# Side-chain replacements in a minibinder against a lipocalin-like domain

The site on this lipocalin-like domain-containing protein from Actinomycetes mixes nonpolar strand residues with charged and polar groups from nearby helices and loops. A binder has to cover the former without stranding the latter, which lose their hydrogen bonds to water when buried. All structures and binding effects reported here were computed, and none was measured in a laboratory.

Target sequence: MILNQDATALQGDIDFDPTRFDGVWRLTKADSTILDEQSGAMVQDTLTDQWIERRMVGDVIHYKMHVQIAPDLTTHMGYEAKFNDKTWVPYTVVSIDGDENDQRLQPGAEKLLKAGTIVGKPIAWVKVLYVDPWTQIRISKNIDGTPQYVMQSRLSDDGNTLCGHVLTPSGKLLIDKAFQRESD

Starting minibinder sequence: MKKVYEMKIKLVYPLDERSKSKIEYLRRLFLNILDENDEVVIKIKRKNDKLYIYIYIYSYDDDE

The two are predicted to dock like this:
Amino acid sequence: MILNQDATALQGDIDFDPTRFDGVWRLTKADSTILDEQSGAMVQDTLTDQWIERRMVGDVIHYKMHVQIAPDLTTHMGYEAKFNDKTWVPYTVVSIDGDENDQRLQPGAEKLLKAGTIVGKPIAWVKVLYVDPWTQIRISKNIDGTPQYVMQSRLSDDGNTLCGHVLTPSGKLLIDKAFQRESD
Amino acid sequence: MKKVYEMKIKLVYPLDERSKSKIEYLRRLFLNILDENDEVVIKIKRKNDKLYIYIYIYSYDDDE
Repeated sequence: MILNQDATALQGDIDFDPTRFDGVWRLTKADSTILDEQSGAMVQDTLTDQWIERRMVGDVIHYKMHVQIAPDLTTHMGYEAKFNDKTWVPYTVVSIDGDENDQRLQPGAEKLLKAGTIVGKPIAWVKVLYVDPWTQIRISKNIDGTPQYVMQSRLSDDGNTLCGHVLTPSGKLLIDKAFQRESD
Repeated sequence: MKKVYEMKIKLVYPLDERSKSKIEYLRRLFLNILDENDEVVIKIKRKNDKLYIYIYIYSYDDDE
């Protein structure tokens, strides 16, 4: 309760316009890399496609992430959160296109994702932070409460490129992806 | 008390007249979003006309 009122006061202290990030954002694979833990190098991801839907509804961000892991397997995840709020919100699997029992959806299939990908269940808890008109941060923790990631999102000057850095809690870069705006 | 986790955030801005208000906003932001047993340390470095802001969030197990 008190934390929600503080979040509103923080929004009034800055140029708060998170709608700049609204839109549908499509991965540009040629400008995007992920850490290959075996080699220690940043390499291109093997996924088929990835896109993000972001929409402010009032003071709440509606965030959806879509990951086509393979031509026949796509996951859809999302959350609804108020910026600068102390409350952890669930990052939940909304739906899966494909085999819900696929081995790539099981706990531990992704080395950096502890939870399994199960419709209706969260894969993480998140907080979303509005830093400035071009910069947003998402902090996430695993279902068991251990730290997961920090995601730093940066909007380009022309507003048409969204760059995301996903880092370990210690600051090690895991993901460096660029997304191009497909629609507002 | 035992540290349960650490979270490190780095922000870089041009060093200009807005640096002071930016630092004050970030202090309030990160203090506001802490869990009950969390602490935050913010370190500021000015180098090469840039403002570096390092934010460290520590979470501790309350076993007392």

The 64-residue binder met the target through its first strand, its helix and the following loop. Each design was made from and compared with the baseline, the best design up to that point. Residues belong to the binder unless assigned to the target.

## The strand and helix faces

Design 1 combined M7->L, I33->N and E36->L, and predicted affinity fell sharply. On the first strand, L7 kept methionine's contact with target V150 but lost target I139. In the helix, N33 retained the backbone hydrogen bond to target K127 but no longer packed against target N84, while loop position 36 stayed unengaged. The pose shifted and K8 lost its backbone bond to target P169, suggesting that poorer packing unsettled the wider interface.

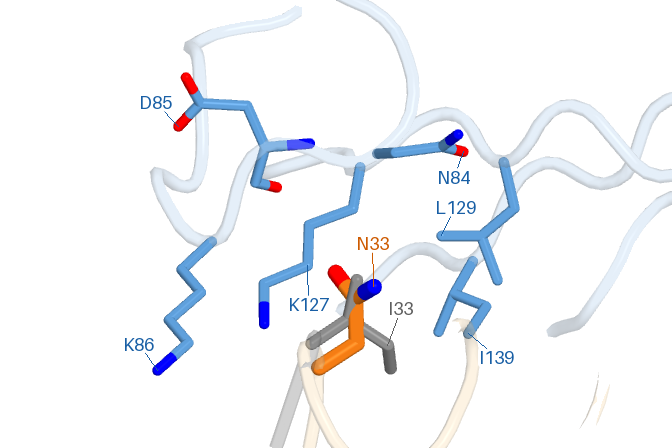
I33->N near target N84, K127 and L129, with the old side chain gray, the new one orange and target residues blue. Only one of the repeated predictions is pictured each time, with dashes for its possible hydrogen bonds; the description keeps to bonds found in a majority of the models.

With K22->L in the helix, design 2 left predicted binding essentially unchanged. Neither residue made steady target contact, so the added hydrophobicity apparently had nothing to act on.

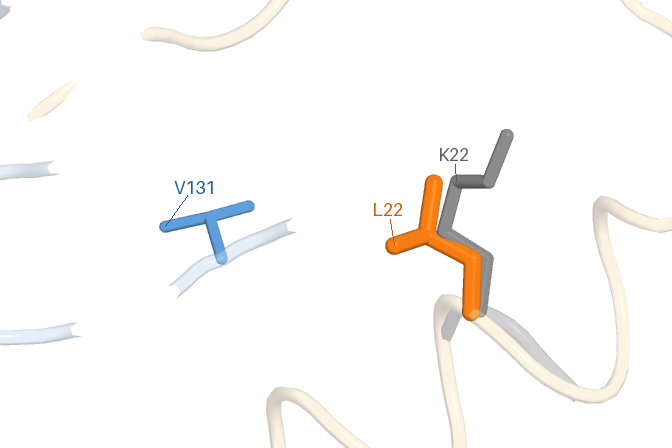
K22->L with target V131.

Design 3, carrying E6->D, Y25->R and N32->V, was predicted to bind much worse. In the helix, Y25 had packed against target L10, I14 and V131 and hydrogen-bonded to target N84 and the target Y130 backbone. Arginine, flexible and charged, only grazed target V131. V32 lost asparagine's bond to the target N84 backbone, R28 lost its salt bridge to target D13, and strand position 6 remained peripheral. Removing the tyrosine was a plausible cause, though it was not tested alone.

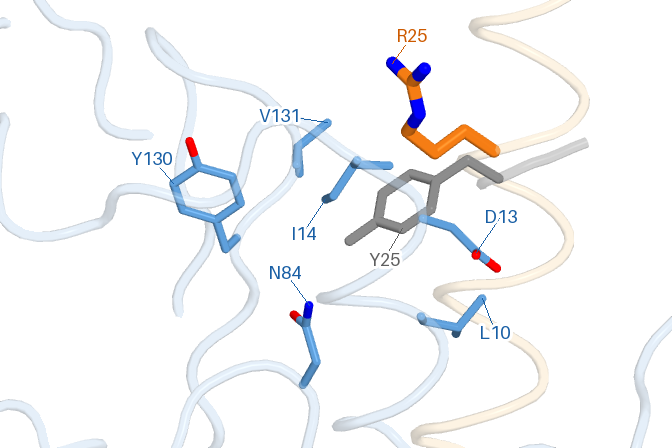
Y25->R with target L10, I14, N84, Y130 and V131.

The predicted effect of Y25->A, F30->S and D35->F in design 4 was strongly negative, and the binder could not be placed reliably. The replacements removed two aromatic rings from the helix, including the one F30 rested on target L129. They also removed the loop carboxylate that had hydrogen-bonded to target W88 and formed a salt bridge with target K127.

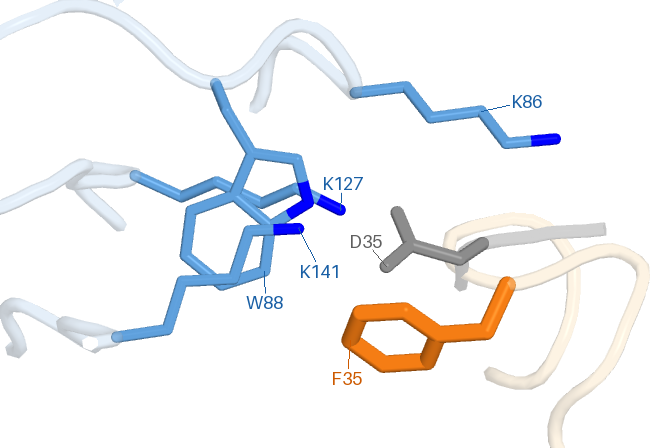
D35->F laid onto the earlier design's pose, with target K86, W88, K127 and K141.

Design 5 introduced K8->E, L11->M and F30->L, and predicted binding was greatly reduced. E8 preserved the backbone bond to target P169 but lost the packing on target S170. Further along the strand, M11 packed on target V131, which leucine had only brushed. The smaller L30 no longer reached target L129, and D35 stopped packing on target W88; these losses may have outweighed the gain.

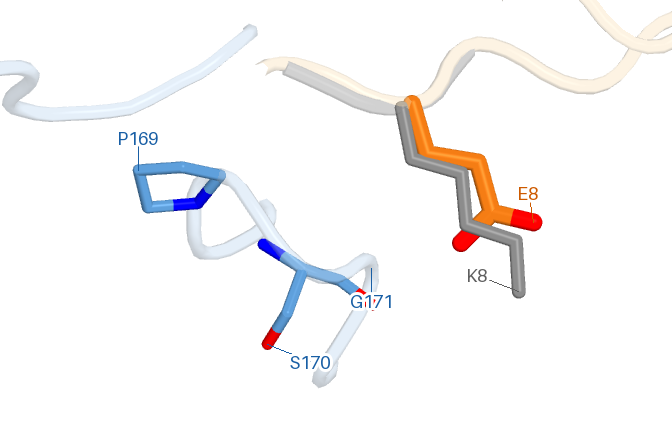
K8->E with target P169, S170 and G171.

## The loop after the helix and its surroundings

Predicted affinity held roughly level with E36->A in design 6. Neither side chain engaged the target steadily, suggesting that this loop charge was dispensable.

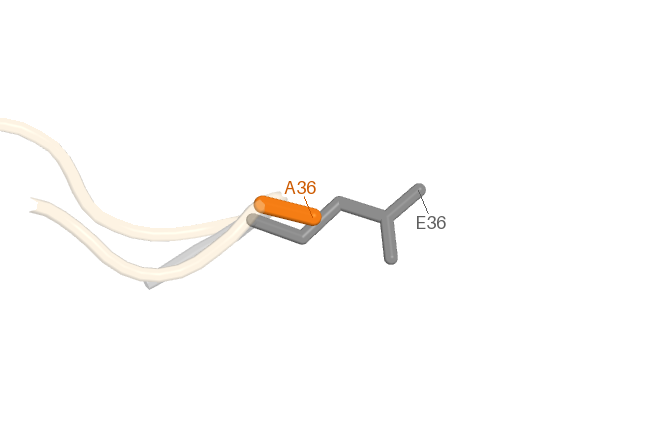
E36->A, with no target residue close enough to draw.

For design 7, with Y5->W, Y25->W and D35->F, predicted affinity dropped steeply. W5 packed on target P147 as tyrosine had. W25 still covered target L10 and I14, but traded tyrosine's hydrogen bonds for one to the target V131 backbone. F35 packed on target I139 and abandoned target W88 and K127. L29 and N32 also lost contacts, so the larger rings may have unseated the helix.

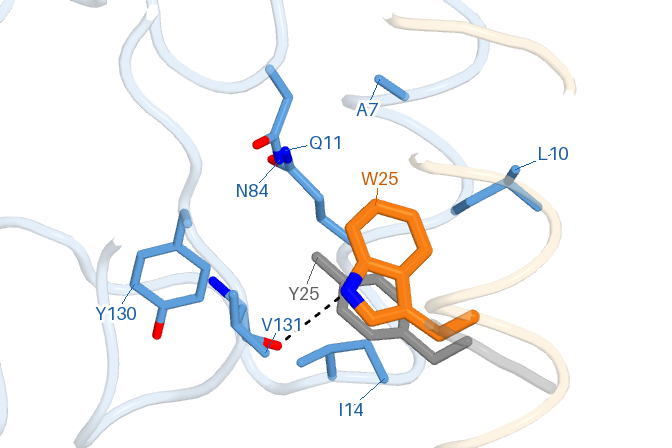
Y25->W with target A7, L10, I14, N84, Y130 and V131.

Design 8 brought together F30->Y, L34->A and I57->W and was predicted to bind far worse. Y30 still packed on target L129, A34 gained a backbone bond to target K86, and W57 on the third strand pressed against target I139, which isoleucine had scarcely reached. D35 lost its packing on target W88, but the contacts did not explain so large a decline.

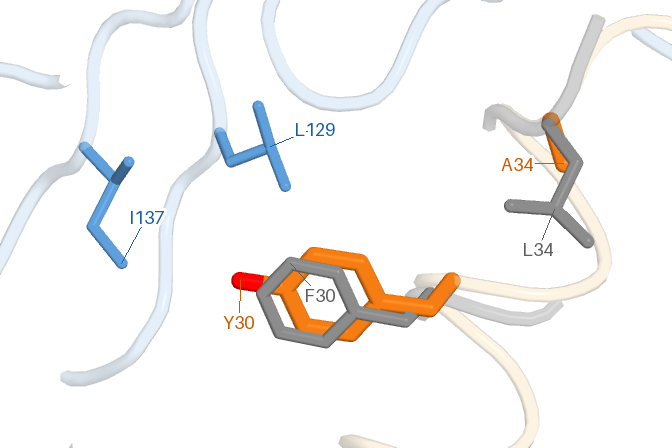
F30->Y and L34->A with target L129 and I137.

E36->D in design 9 had a roughly neutral predicted effect. The shorter acid formed a salt bridge with target K86 that glutamate had lacked. Ion pairs at an interface edge compete with water, which may explain why this one added little.

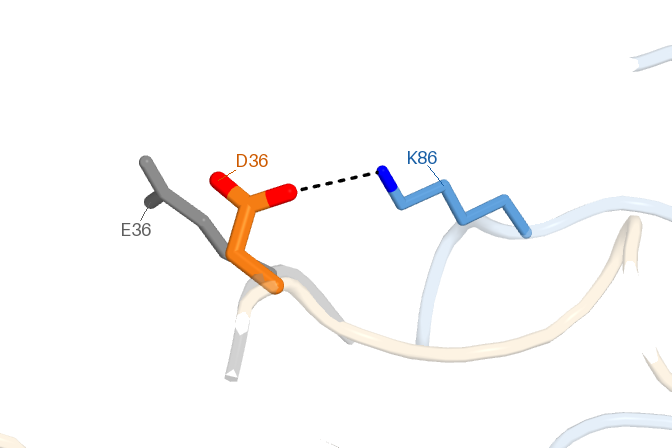
E36->D with target K86.

Design 10 contained I9->M, L26->K and L34->D, and predicted binding was severely reduced, with no dependable model of the complex. Strand residue I9 had packed on target V150, helix residue L26 lay beside target V131, and L34 skirted target K86 and K127. Charge near a nonpolar surface or loss of a branched strand residue could have contributed. The starting design remained the baseline.

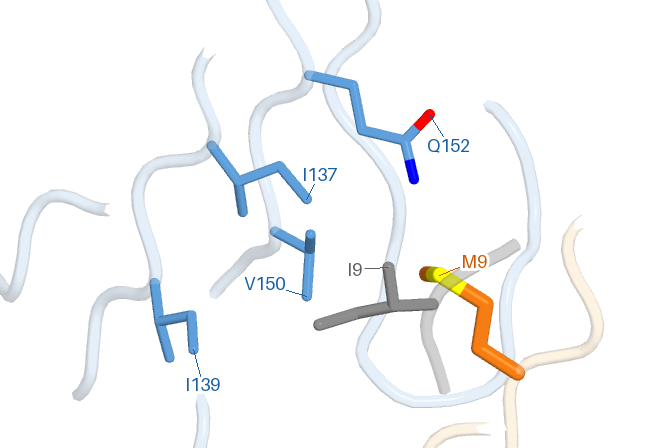
I9->M laid onto the earlier design's pose, with target I137, I139, V150 and Q152.

## The first strand and the end of the helix

Design 11 made the replacements M7->F, K10->R and N32->D, with little change in predicted affinity. F7 extended methionine's packing to target S140, P147 and P169, and R10 kept the backbone bond to target Q152. D32, however, gave up asparagine's packing and its bond to the target N84 backbone, and R28 lost its salt bridge. Gains and losses may have cancelled.

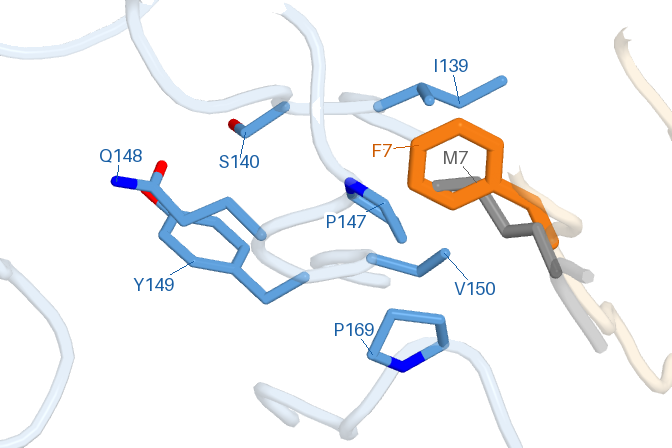
M7->F with target I139, S140, P147, V150 and P169.

In design 12, M7->I raised predicted affinity and was carried forward into a new baseline. Isoleucine only lightly touched target I139, V150 and P169, whereas methionine had packed on the first two, so the contacts did not explain the gain. One possibility is that isoleucine, which favors strand conformations, steadied this segment.

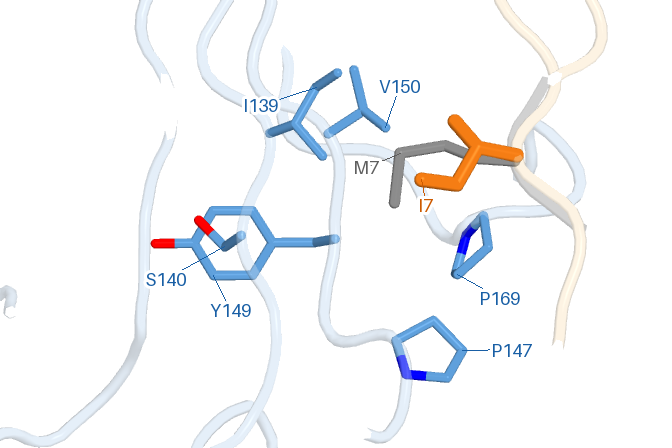
M7->I with target I139, P147, V150 and P169.

Design 13 added K8->L, Y13->F and N32->L and was predicted to bind about as well as this baseline. L8 reproduced lysine's contacts with target P169 and S170. Lacking a hydroxyl, strand residue F13 lost the bond to target D132 and packed on target V131. L32 likewise exchanged a hydrogen bond for packing on target D6, A7 and N84. Nonpolar contact seemed to compensate without offering an advantage.

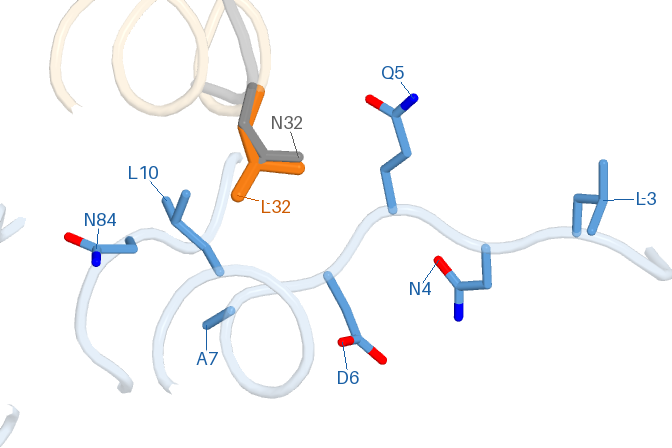
N32->L with target D6, A7, L10 and N84.

Predicted binding was again about unchanged in design 14, which combined Y13->F, N32->D and L34->V. F13 moved from target D132 to target V131, D32 only grazed target K86, and V34 stayed marginal. A new salt bridge between K22 and target D132, with packing of L11 on target I137, may have offset the lost hydrogen bonds.

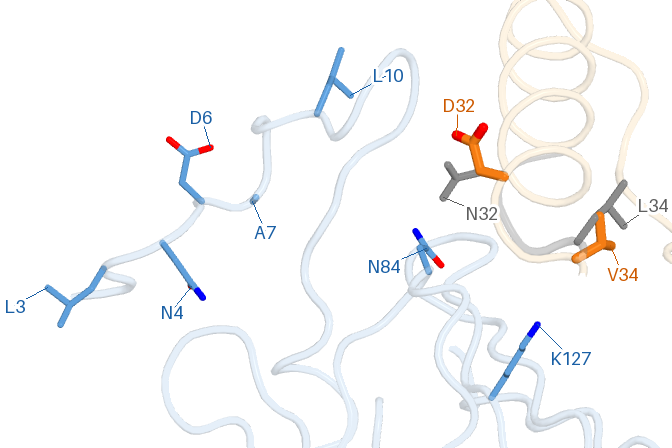
N32->D and L34->V with target D6, L10, N84 and K127.

L34->I, in design 15, made no appreciable difference to predicted affinity. Both isomers only skimmed target K127, leaving their different shapes little to act on.

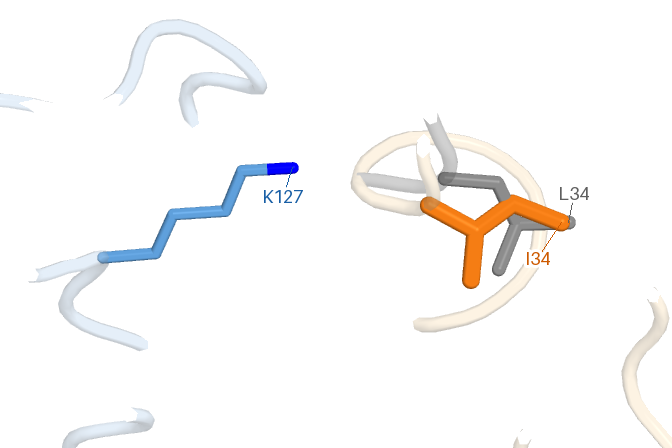
L34->I with target K127.

Design 16 combined M1->G, Y5->H and N32->H, and predicted binding improved, making it the baseline. Position 1 remained out of steady contact. H5 kept tyrosine's packing on target P147 and added target T146. H32 retained the bond to the target N84 backbone, added one to the target Q5 backbone, and packed on target Q5, D6 and L10. An imidazole can both pack and hydrogen-bond, which plausibly suited this mixed surface, although no replacement was isolated.

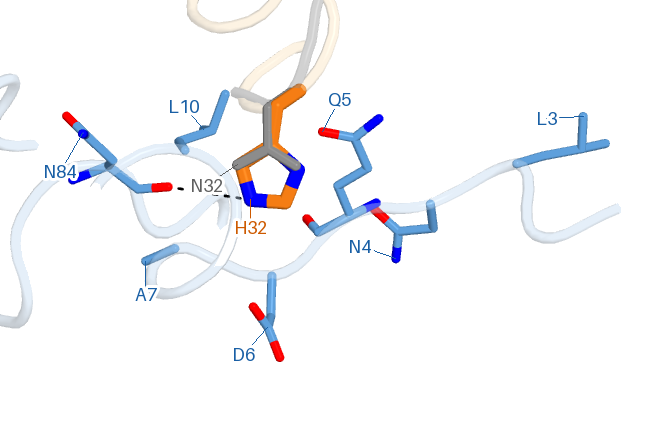
N32->H with target Q5, D6, L10 and N84.

## The assembled interface

Design 16 was the best overall. It carried M1->G, Y5->H, M7->I and N32->H, had a confidently modelled interface and was predicted to bind better than the starting design.

Final sequence: GKKVHEIKIKLVYPLDERSKSKIEYLRRLFLHILDENDEVVIKIKRKNDKLYIYIYIYSYDDDE

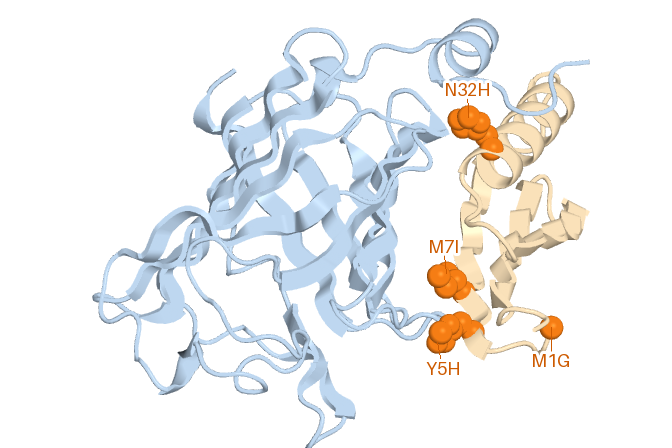
The final complex, with the target pale blue, the binder pale orange and side chains that differ from the start as orange spheres.

## What the target wants from a binder

The predictions favored a helix with tyrosine at 25, offering a ring to target L10, I14 and V131 along with hydrogen bonding. They retained nonpolar L29, F30 and I33 over target L129, R28 opposite target D13, and D35 beside target W88 and K127. On the first strand, they favored isoleucine at 7, the only replacement beneficial on its own, alongside I9 on target V150 and backbone bonds from positions 8 and 10. Histidines at 5 and 32 were favored as part of a combination.

Replacing Y25, F30 or D35 appears best avoided, as does making position 33 polar, although each of these changes was seen only alongside others. The tested replacements at peripheral positions 22, 34 and 36 brought no predicted gain, even when one added a salt bridge.